Edits to a helical minibinder against an IPT/TIG domain-containing protein

An isoleucine on one strand of the target, an IPT/TIG domain-containing protein, sits at the centre of a largely hydrophobic site. A 79-residue minibinder meets this surface with its second and third helices. Every structure and outcome here reflects a computational prediction of the interface, and none comes from a laboratory measurement.

Target sequence: MANVSAYRFVGPTTAITVTGTSSTSVTITPNGNDQVNFCGFLNTSANPVAITIAPAIAGTTTTAAAAVLPTGGNSSQSFVLGVSMSQPTVIAVPPSFAITAIGTAGTTLYVLPMVDQN

Starting binder: SNEERELRAFRRALERLHRQHMRQMRRVMRQNGSEEQREQIMGQFARNMKQLMKEAKNEAQAALIMQFMMRFQQEVEQL

Here is the predicted structure of the unmutated complex.
Amino acid sequence: MANVSAYRFVGPTTAITVTGTSSTSVTITPNGNDQVNFCGFLNTSANPVAITIAPAIAGTTTTAAAAVLPTGGNSSQSFVLGVSMSQPTVIAVPPSFAITAIGTAGTTLYVLPMVDQN
Amino acid sequence: SNEERELRAFRRALERLHRQHMRQMRRVMRQNGSEEQREQIMGQFARNMKQLMKEAKNEAQAALIMQFMMRFQQEVEQL
């Protein structure tokens, strides 16, 4: 049986203020080394949060499009995170990316740089 | 264009990997598999996506990887 990689938090957590209007685009550059390949996204509130993510590749800059919370009948490129999360949603990331978020005022989205432990 | 053809092929490869790992996860969940077995499948998918991110040629490919990882975790939550 192969060991399952566990993630370790590295570098500072970014807190994004979420309102009913899409946030301004925030650039995330995980702290400090080429080994950071993952970020966690955590919504501890009971309110939905939608995020739009735009990766940057090899020395480019990027801006995330406005986040749109999908409602019945529309489609959106934004992803809706779980509510009252006890664990982040973890995805592979490039060394830099931009993010926007929309939801309900009083909500904070946490972005957590991570590494896998092999 | 060549980039459009490459992106379609890349998406098809991601769809295949996504289906393969979802089938494995559904089997483990139906068989009352351990948390270790579920974490192993999640880890395998994550490692594949990490490797693909290192190989991504452009931002469109990177965005697809991030989208498929988000979708995989959301679908697993629905099991």

All edits are to the binder. Each mutant is made from and compared with the running best, initially the starting design.

Mutant 1, p.Met69Trp, replaces a third-helix methionine that rests on target Ile91 and Ala92. The edit is predicted to be severely damaging. No reliable binding pose emerges, perhaps because the rigid indole is too bulky to fit against this strand.

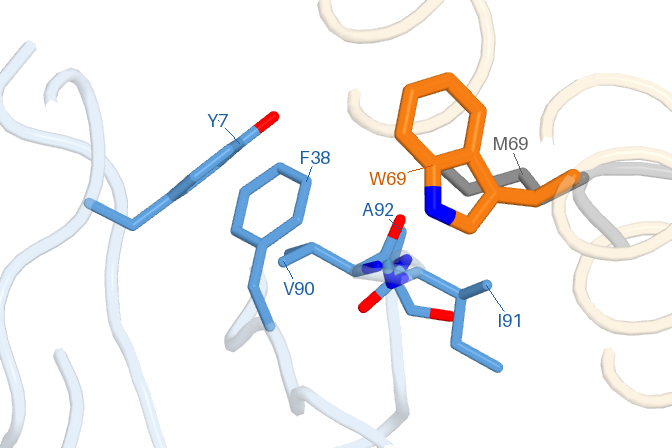
The p.Met69Trp edit near target Ile91 and Ala92, with the old side chain gray, the new one orange and target residues blue. Each close-up shows one of several predicted models, with close polar atoms joined by dashes; some don't hold up in repeat predictions, and the text doesn't count them.

Mutant 2, p.Met69Gln, changes the same methionine beside target Ile91 and Ala92. The modelled interface improves, and this becomes the running best. Glutamine keeps both contacts and adds a hydrogen bond to the Ala92 backbone. Similar to methionine in size, it probably gains by offering an amide to an exposed backbone group.

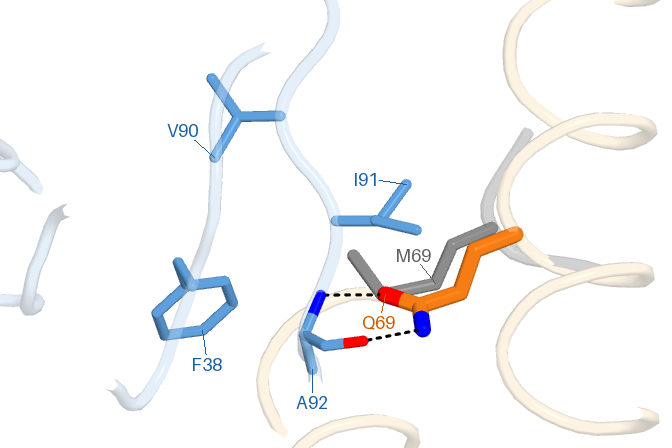
The p.Met69Gln edit with target Val90, Ile91 and Ala92.

Mutant 3 combines p.Ala46Met and p.Gln69Lys. Ala46, on the second helix, only grazes target Tyr7 and Phe38, while Gln69 bonds to the target's Ala92 backbone. The pair is far inferior by the score and yields no dependable pose. Trading the amide for a charge is a plausible cause, although the methionine may contribute.

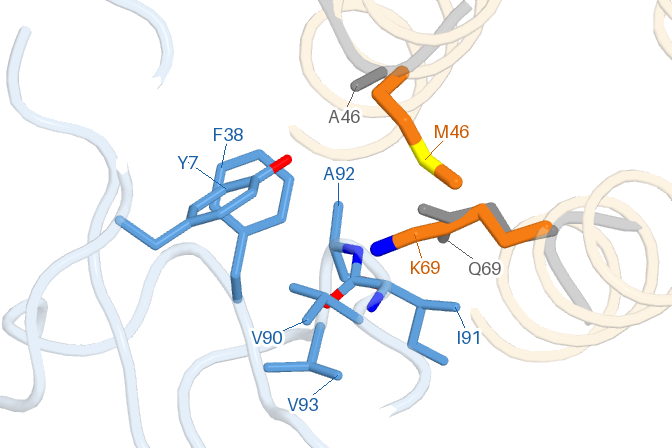
The p.Gln69Lys and p.Ala46Met edits laid onto the earlier design's pose, with target Tyr7, Phe38 and Ala92.

Mutant 4 carries p.Ala46Ser, near target Tyr7, and p.Gln73Arg, where glutamine touches target Thr89 and hydrogen-bonds to the Val90 backbone. The edits are predicted to be tolerated, and the running best stands. Ser46 forms a hydrogen bond to Tyr7 with no net benefit to the mutant. Arg73 reproduces the glutamine's contacts, suggesting that this position accepts different polar side chains.

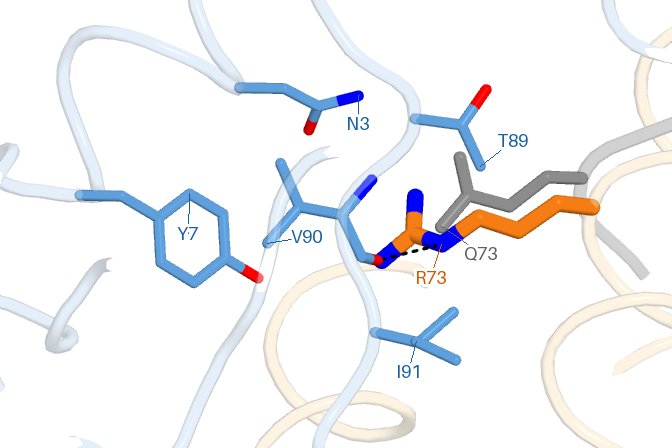
The p.Gln73Arg edit with target Thr89, Val90 and Ile91.

Mutant 5 pairs p.Glu59Pro with p.Met70Ile. Glu59 touches target Pro55 and Ile57 and bonds to the Ile57 backbone; Met70 lies against target Phe41, Phe79 and Ile91. The modelled interface is essentially unchanged, and neither edit is kept. Pro59 retains only the packing against Ile57, and Ile70 holds Phe79 and Ile91. The lost hydrogen bond therefore seems dispensable here, unless the isoleucine compensates.

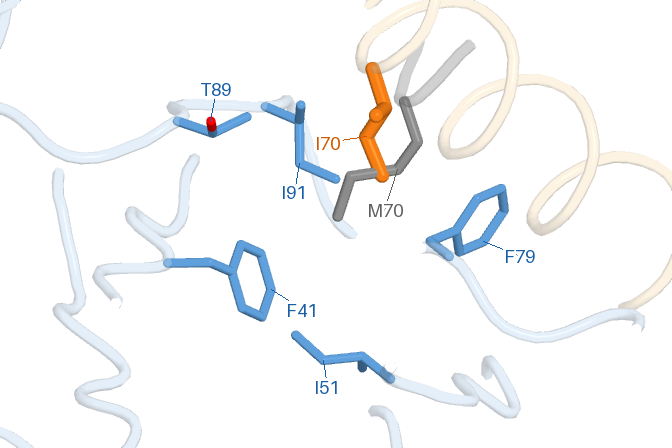
The p.Met70Ile edit with target Phe41, Phe79 and Ile91.

Mutant 6, p.Ala62Val with p.Ala63Arg, enlarges two alanines that sit against target Pro55. The modelled interface deteriorates. Val62 additionally reaches target Pro94, but Arg63 leaves Pro55 and merely brushes target Gln77. The binder shifts, separating its Glu59 from target Ile57 and its Met66 from target Val93, so the added bulk may be levering the helix out of place.

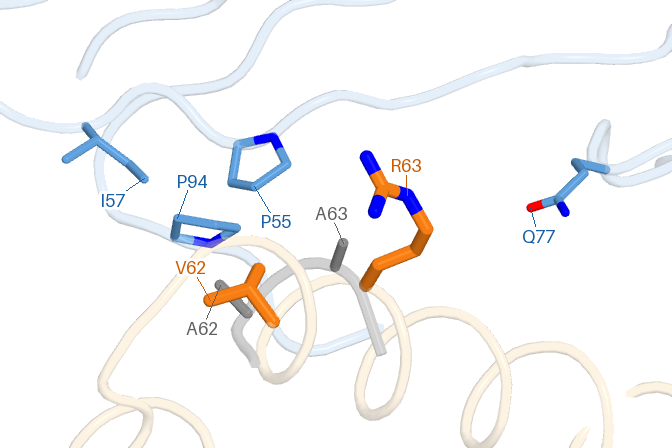
The p.Ala62Val and p.Ala63Arg edits with target Pro55, Gln77 and Pro94.

Mutant 7 introduces p.Met49Leu, at a residue in marginal contact with target Ala92, and p.Gln67Val, at one resting on target Phe79. The combination is predicted to be highly damaging. Both new residues keep the old contacts, which leaves the loss unexplained.

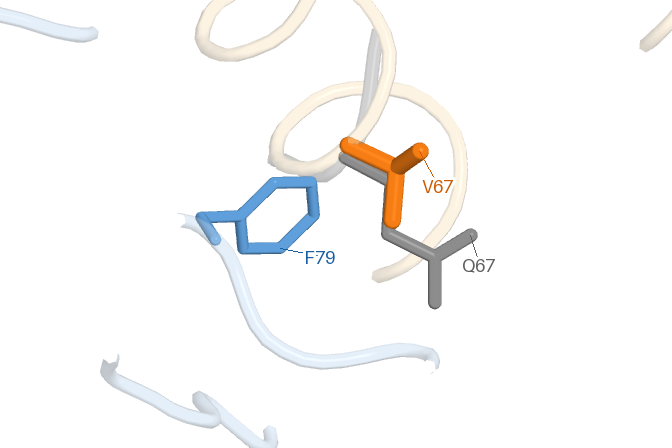
The p.Gln67Val edit beside target Phe79.

Mutant 8 joins p.Ala63Val, next to target Pro55, with p.Gln69Met, which reverts the residue bonded to target Ala92. It is inferior by the score. Val63 stays on Pro55, and Met69 touches target Phe38, Ile91 and Ala92 but cannot form the amide's hydrogen bond, a likely cost given mutant 2. Binder Met66 also loses target Pro94 and Phe97, and binder Glu59 loses its backbone bond.

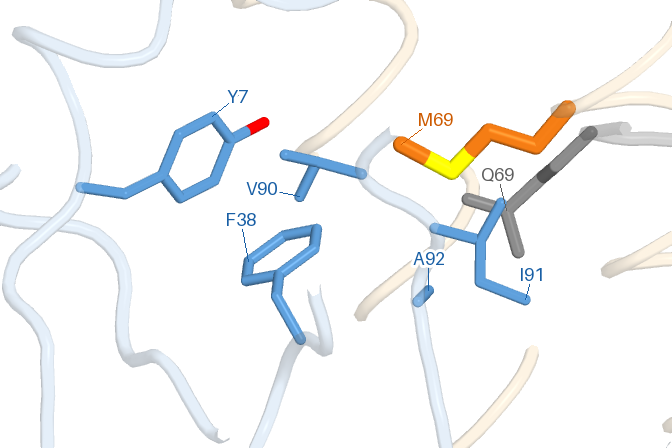
The p.Gln69Met edit with target Phe38, Ile91 and Ala92.

Mutant 9 combines p.Gln69Met, again facing target Ala92, with p.Met70Phe, in the patch formed by target Phe41, Phe79 and Ile91. The modelled interface deteriorates. Phe70 extends to target Ile51, Ile53 and Thr89, but the Ala92 hydrogen bond disappears, as do the backbone bond of binder Glu59 and the contact of binder Met66 with target Phe97. The reversion could account for the decline, so phenylalanine itself remains unjudged.

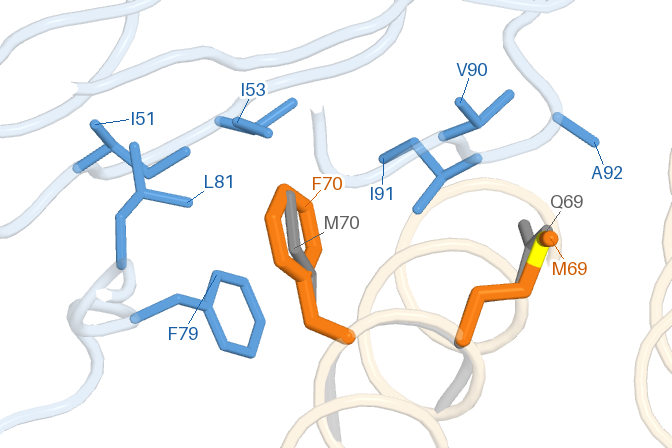
The p.Met70Phe and p.Gln69Met edits with target Ile51, Ile53, Phe79, Ile91 and Ala92.

Mutant 10 carries p.Met53Tyr and p.Gln67Ile; Met53 covers target Val93 and Pro94, and Gln67 meets target Phe79. The result is far inferior by the score. Tyr53 adds target Ala92, whereas Ile67 finds no stable partner. Binder Glu59 and Gln74 lose their bonds to the target backbone, and binder Met66 loses Phe97. As in mutant 7, position 67 receives a beta-branched residue, which may suit the helix poorly, but neither mutant isolates that effect.

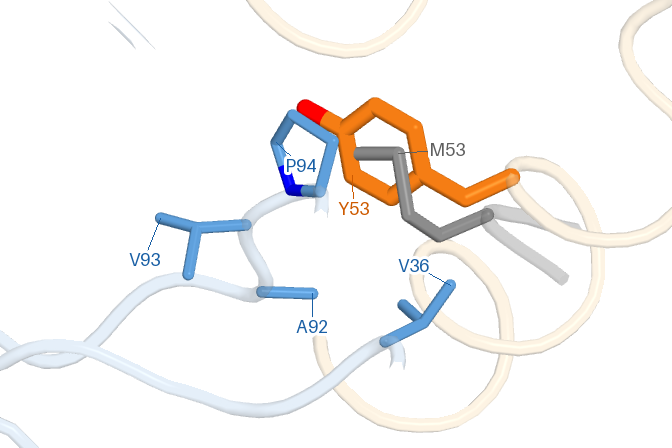
The p.Met53Tyr edit with target Ala92, Val93 and Pro94.

Mutant 11 makes p.Ala46Leu, where alanine scarcely reaches target Tyr7 and Phe38, and p.Met70Leu, facing target Phe41, Phe79 and Ile91. The pair is predicted to be advantageous and is carried forward. Leu46 now packs against Tyr7, while Leu70 contacts target Ile53, Phe79 and Ile91. Binder Gln67 releases Phe79, and binder Gln74 loses its bond to target Val80. Better hydrophobic fit from helix-favoring leucines probably outweighs these losses, though their separate contributions are unknown.

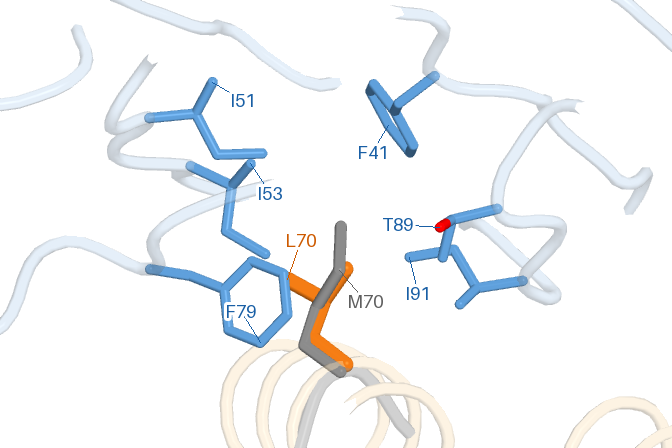
The p.Met70Leu edit with target Phe41, Ile53, Phe79 and Ile91.

Mutant 12 consists of p.Ala63Gln, beside target Pro55, and p.Glu77Gln, at a residue with no lasting target contact. It is level with the running best by the score and is not kept. Gln63 stays against Pro55 and hydrogen-bonds to the target's Ile53 backbone, while binder Gln77 grazes target Gly82. The new bond may barely repay the cost of ordering a flexible side chain.

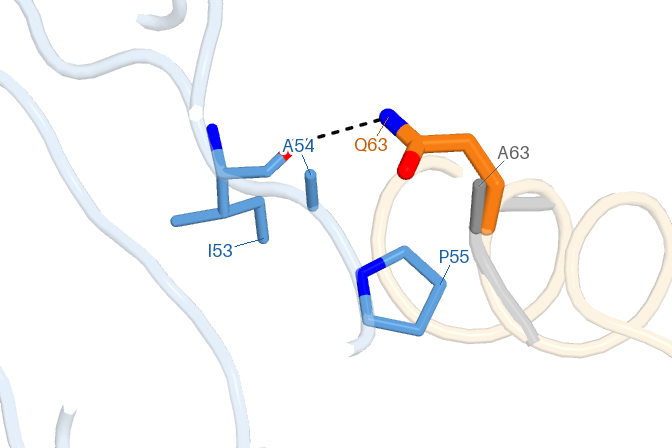
The p.Ala63Gln edit with target Ile53, Ala54 and Pro55.

Mutant 13, p.Leu46Val with p.Leu70Lys, replaces the leucine on target Tyr7 and the one on target Ile53, Phe79 and Ile91. The modelled interface deteriorates sharply. Val46 moves to target Phe38 and Ile91, and Lys70 keeps Phe79 but bonds to the backbone of target Ser76, Gln77 and Ser78. The pose shifts: binder Glu59 gains a bond to target Thr62, binder Met66 loses target Val93 and Phe97, and binder Gln73 loses target Thr89. The lysine's charge plausibly seeks partners outside the hydrophobic patch, although the valine may share responsibility.

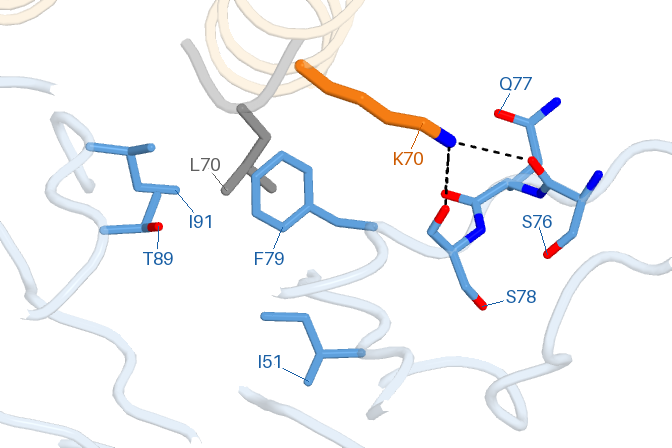
The p.Leu70Lys edit with target Ser76, Gln77, Ser78, Phe79 and Ile91.

Mutant 14 couples p.Gln40His, at a residue without a persistent target partner, to p.Gln69Arg, at the glutamine bonded to target Ala92. The edits are predicted to be severely damaging, and no credible pose is found. Together with mutants 1 and 3, this suggests that position 69 rejects large or positively charged side chains.

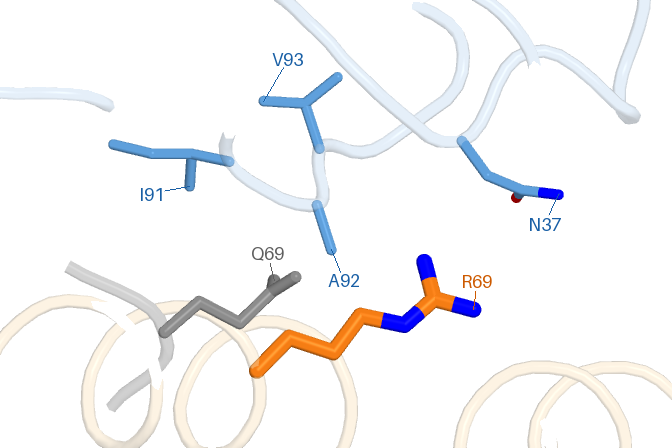
The p.Gln69Arg edit with target Asn37, Ile91, Ala92 and Val93.

Mutant 15 pairs p.Ala63Gln, against target Pro55, with p.Gln73His, at the residue engaging target Thr89 and the Val90 backbone. It is superior by the score and becomes the running best. Gln63 again bonds to the target's Ile53 backbone, His73 preserves the glutamine's contacts, and binder Leu46 gains Val90. Because mutant 12 showed no gain with Gln63, the more rigid histidine may be what helps, but it is never tested alone.

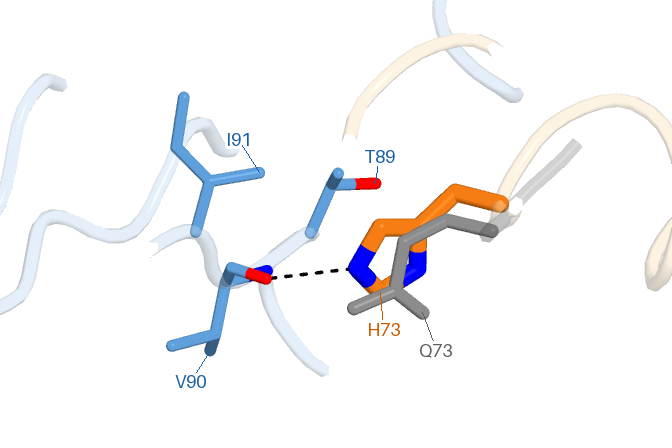
The p.Gln73His edit with target Thr89, Val90 and Ile91.

Mutant 16 contains p.Glu36Asn, at a residue making no consistent target contact, and p.Leu70Ala, where leucine now lies against target Ile51, Phe79 and Ile91. The modelled interface deteriorates. Asn36 remains unengaged, Ala70 reaches only Phe79, and binder Met66 loses Ile91. A methyl group is probably too small to fill this patch.

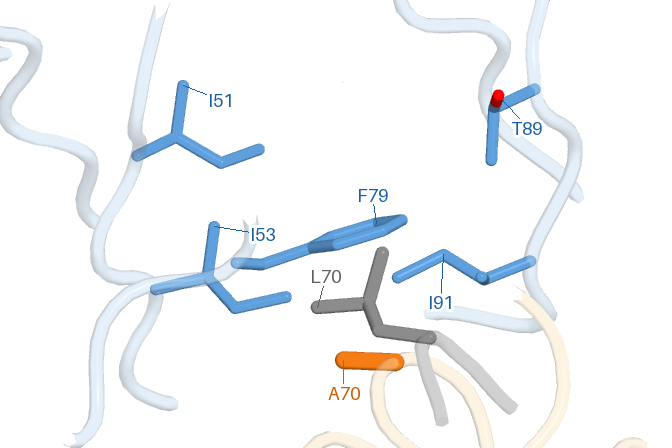
The p.Leu70Ala edit with target Ile51, Phe79 and Ile91.

The best design overall is mutant 15, which accumulates p.Ala46Leu, p.Ala63Gln, p.Met69Gln, p.Met70Leu and p.Gln73His. Its interface is predicted with confidence and is far superior to the starting one by the score.

Final binder: SNEERELRAFRRALERLHRQHMRQMRRVMRQNGSEEQREQIMGQFLRNMKQLMKEAKNEAQAQLIMQFQLRFHQEVEQL

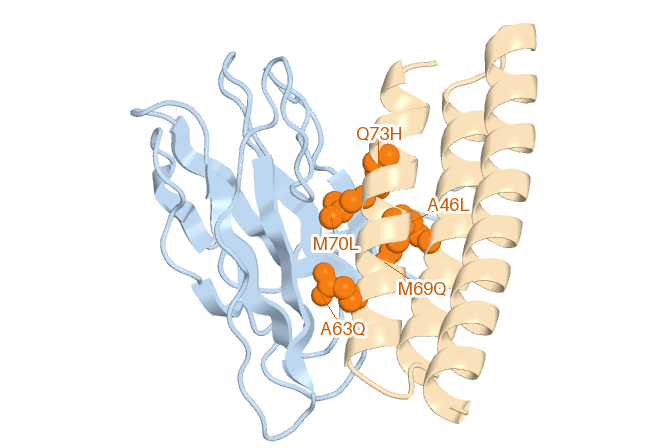
The final complex, with the target pale blue, the binder pale orange and the side chains that differ from the start as orange spheres.

The predictions favor a hydrophobic centre bordered by hydrogen bonds to the target backbone. Binder Met66, never edited, spans target Ile53, Pro55, Ile91, Val93, Pro94 and Phe97. Position 70 suits a medium-sized hydrophobic residue against target Phe79 and Ile91, and position 46 suits leucine against target Tyr7 and Val90. Binder Met53 covers target Val93 and Pro94, and binder Lys50, also unedited, forms a salt bridge with target Asp116. The clearest preference is for glutamine at 69, bonded to the target's Ala92 backbone. Histidine at 73 and glutamine at 63 are favored together, reaching the backbone of target Val90 and Ile53, respectively.

The predictions argue against tryptophan at 69 and, less firmly because other edits accompany them, against lysine or arginine at 69, lysine or alanine at 70, beta-branched residues at 67, and valine at 62 with arginine at 63.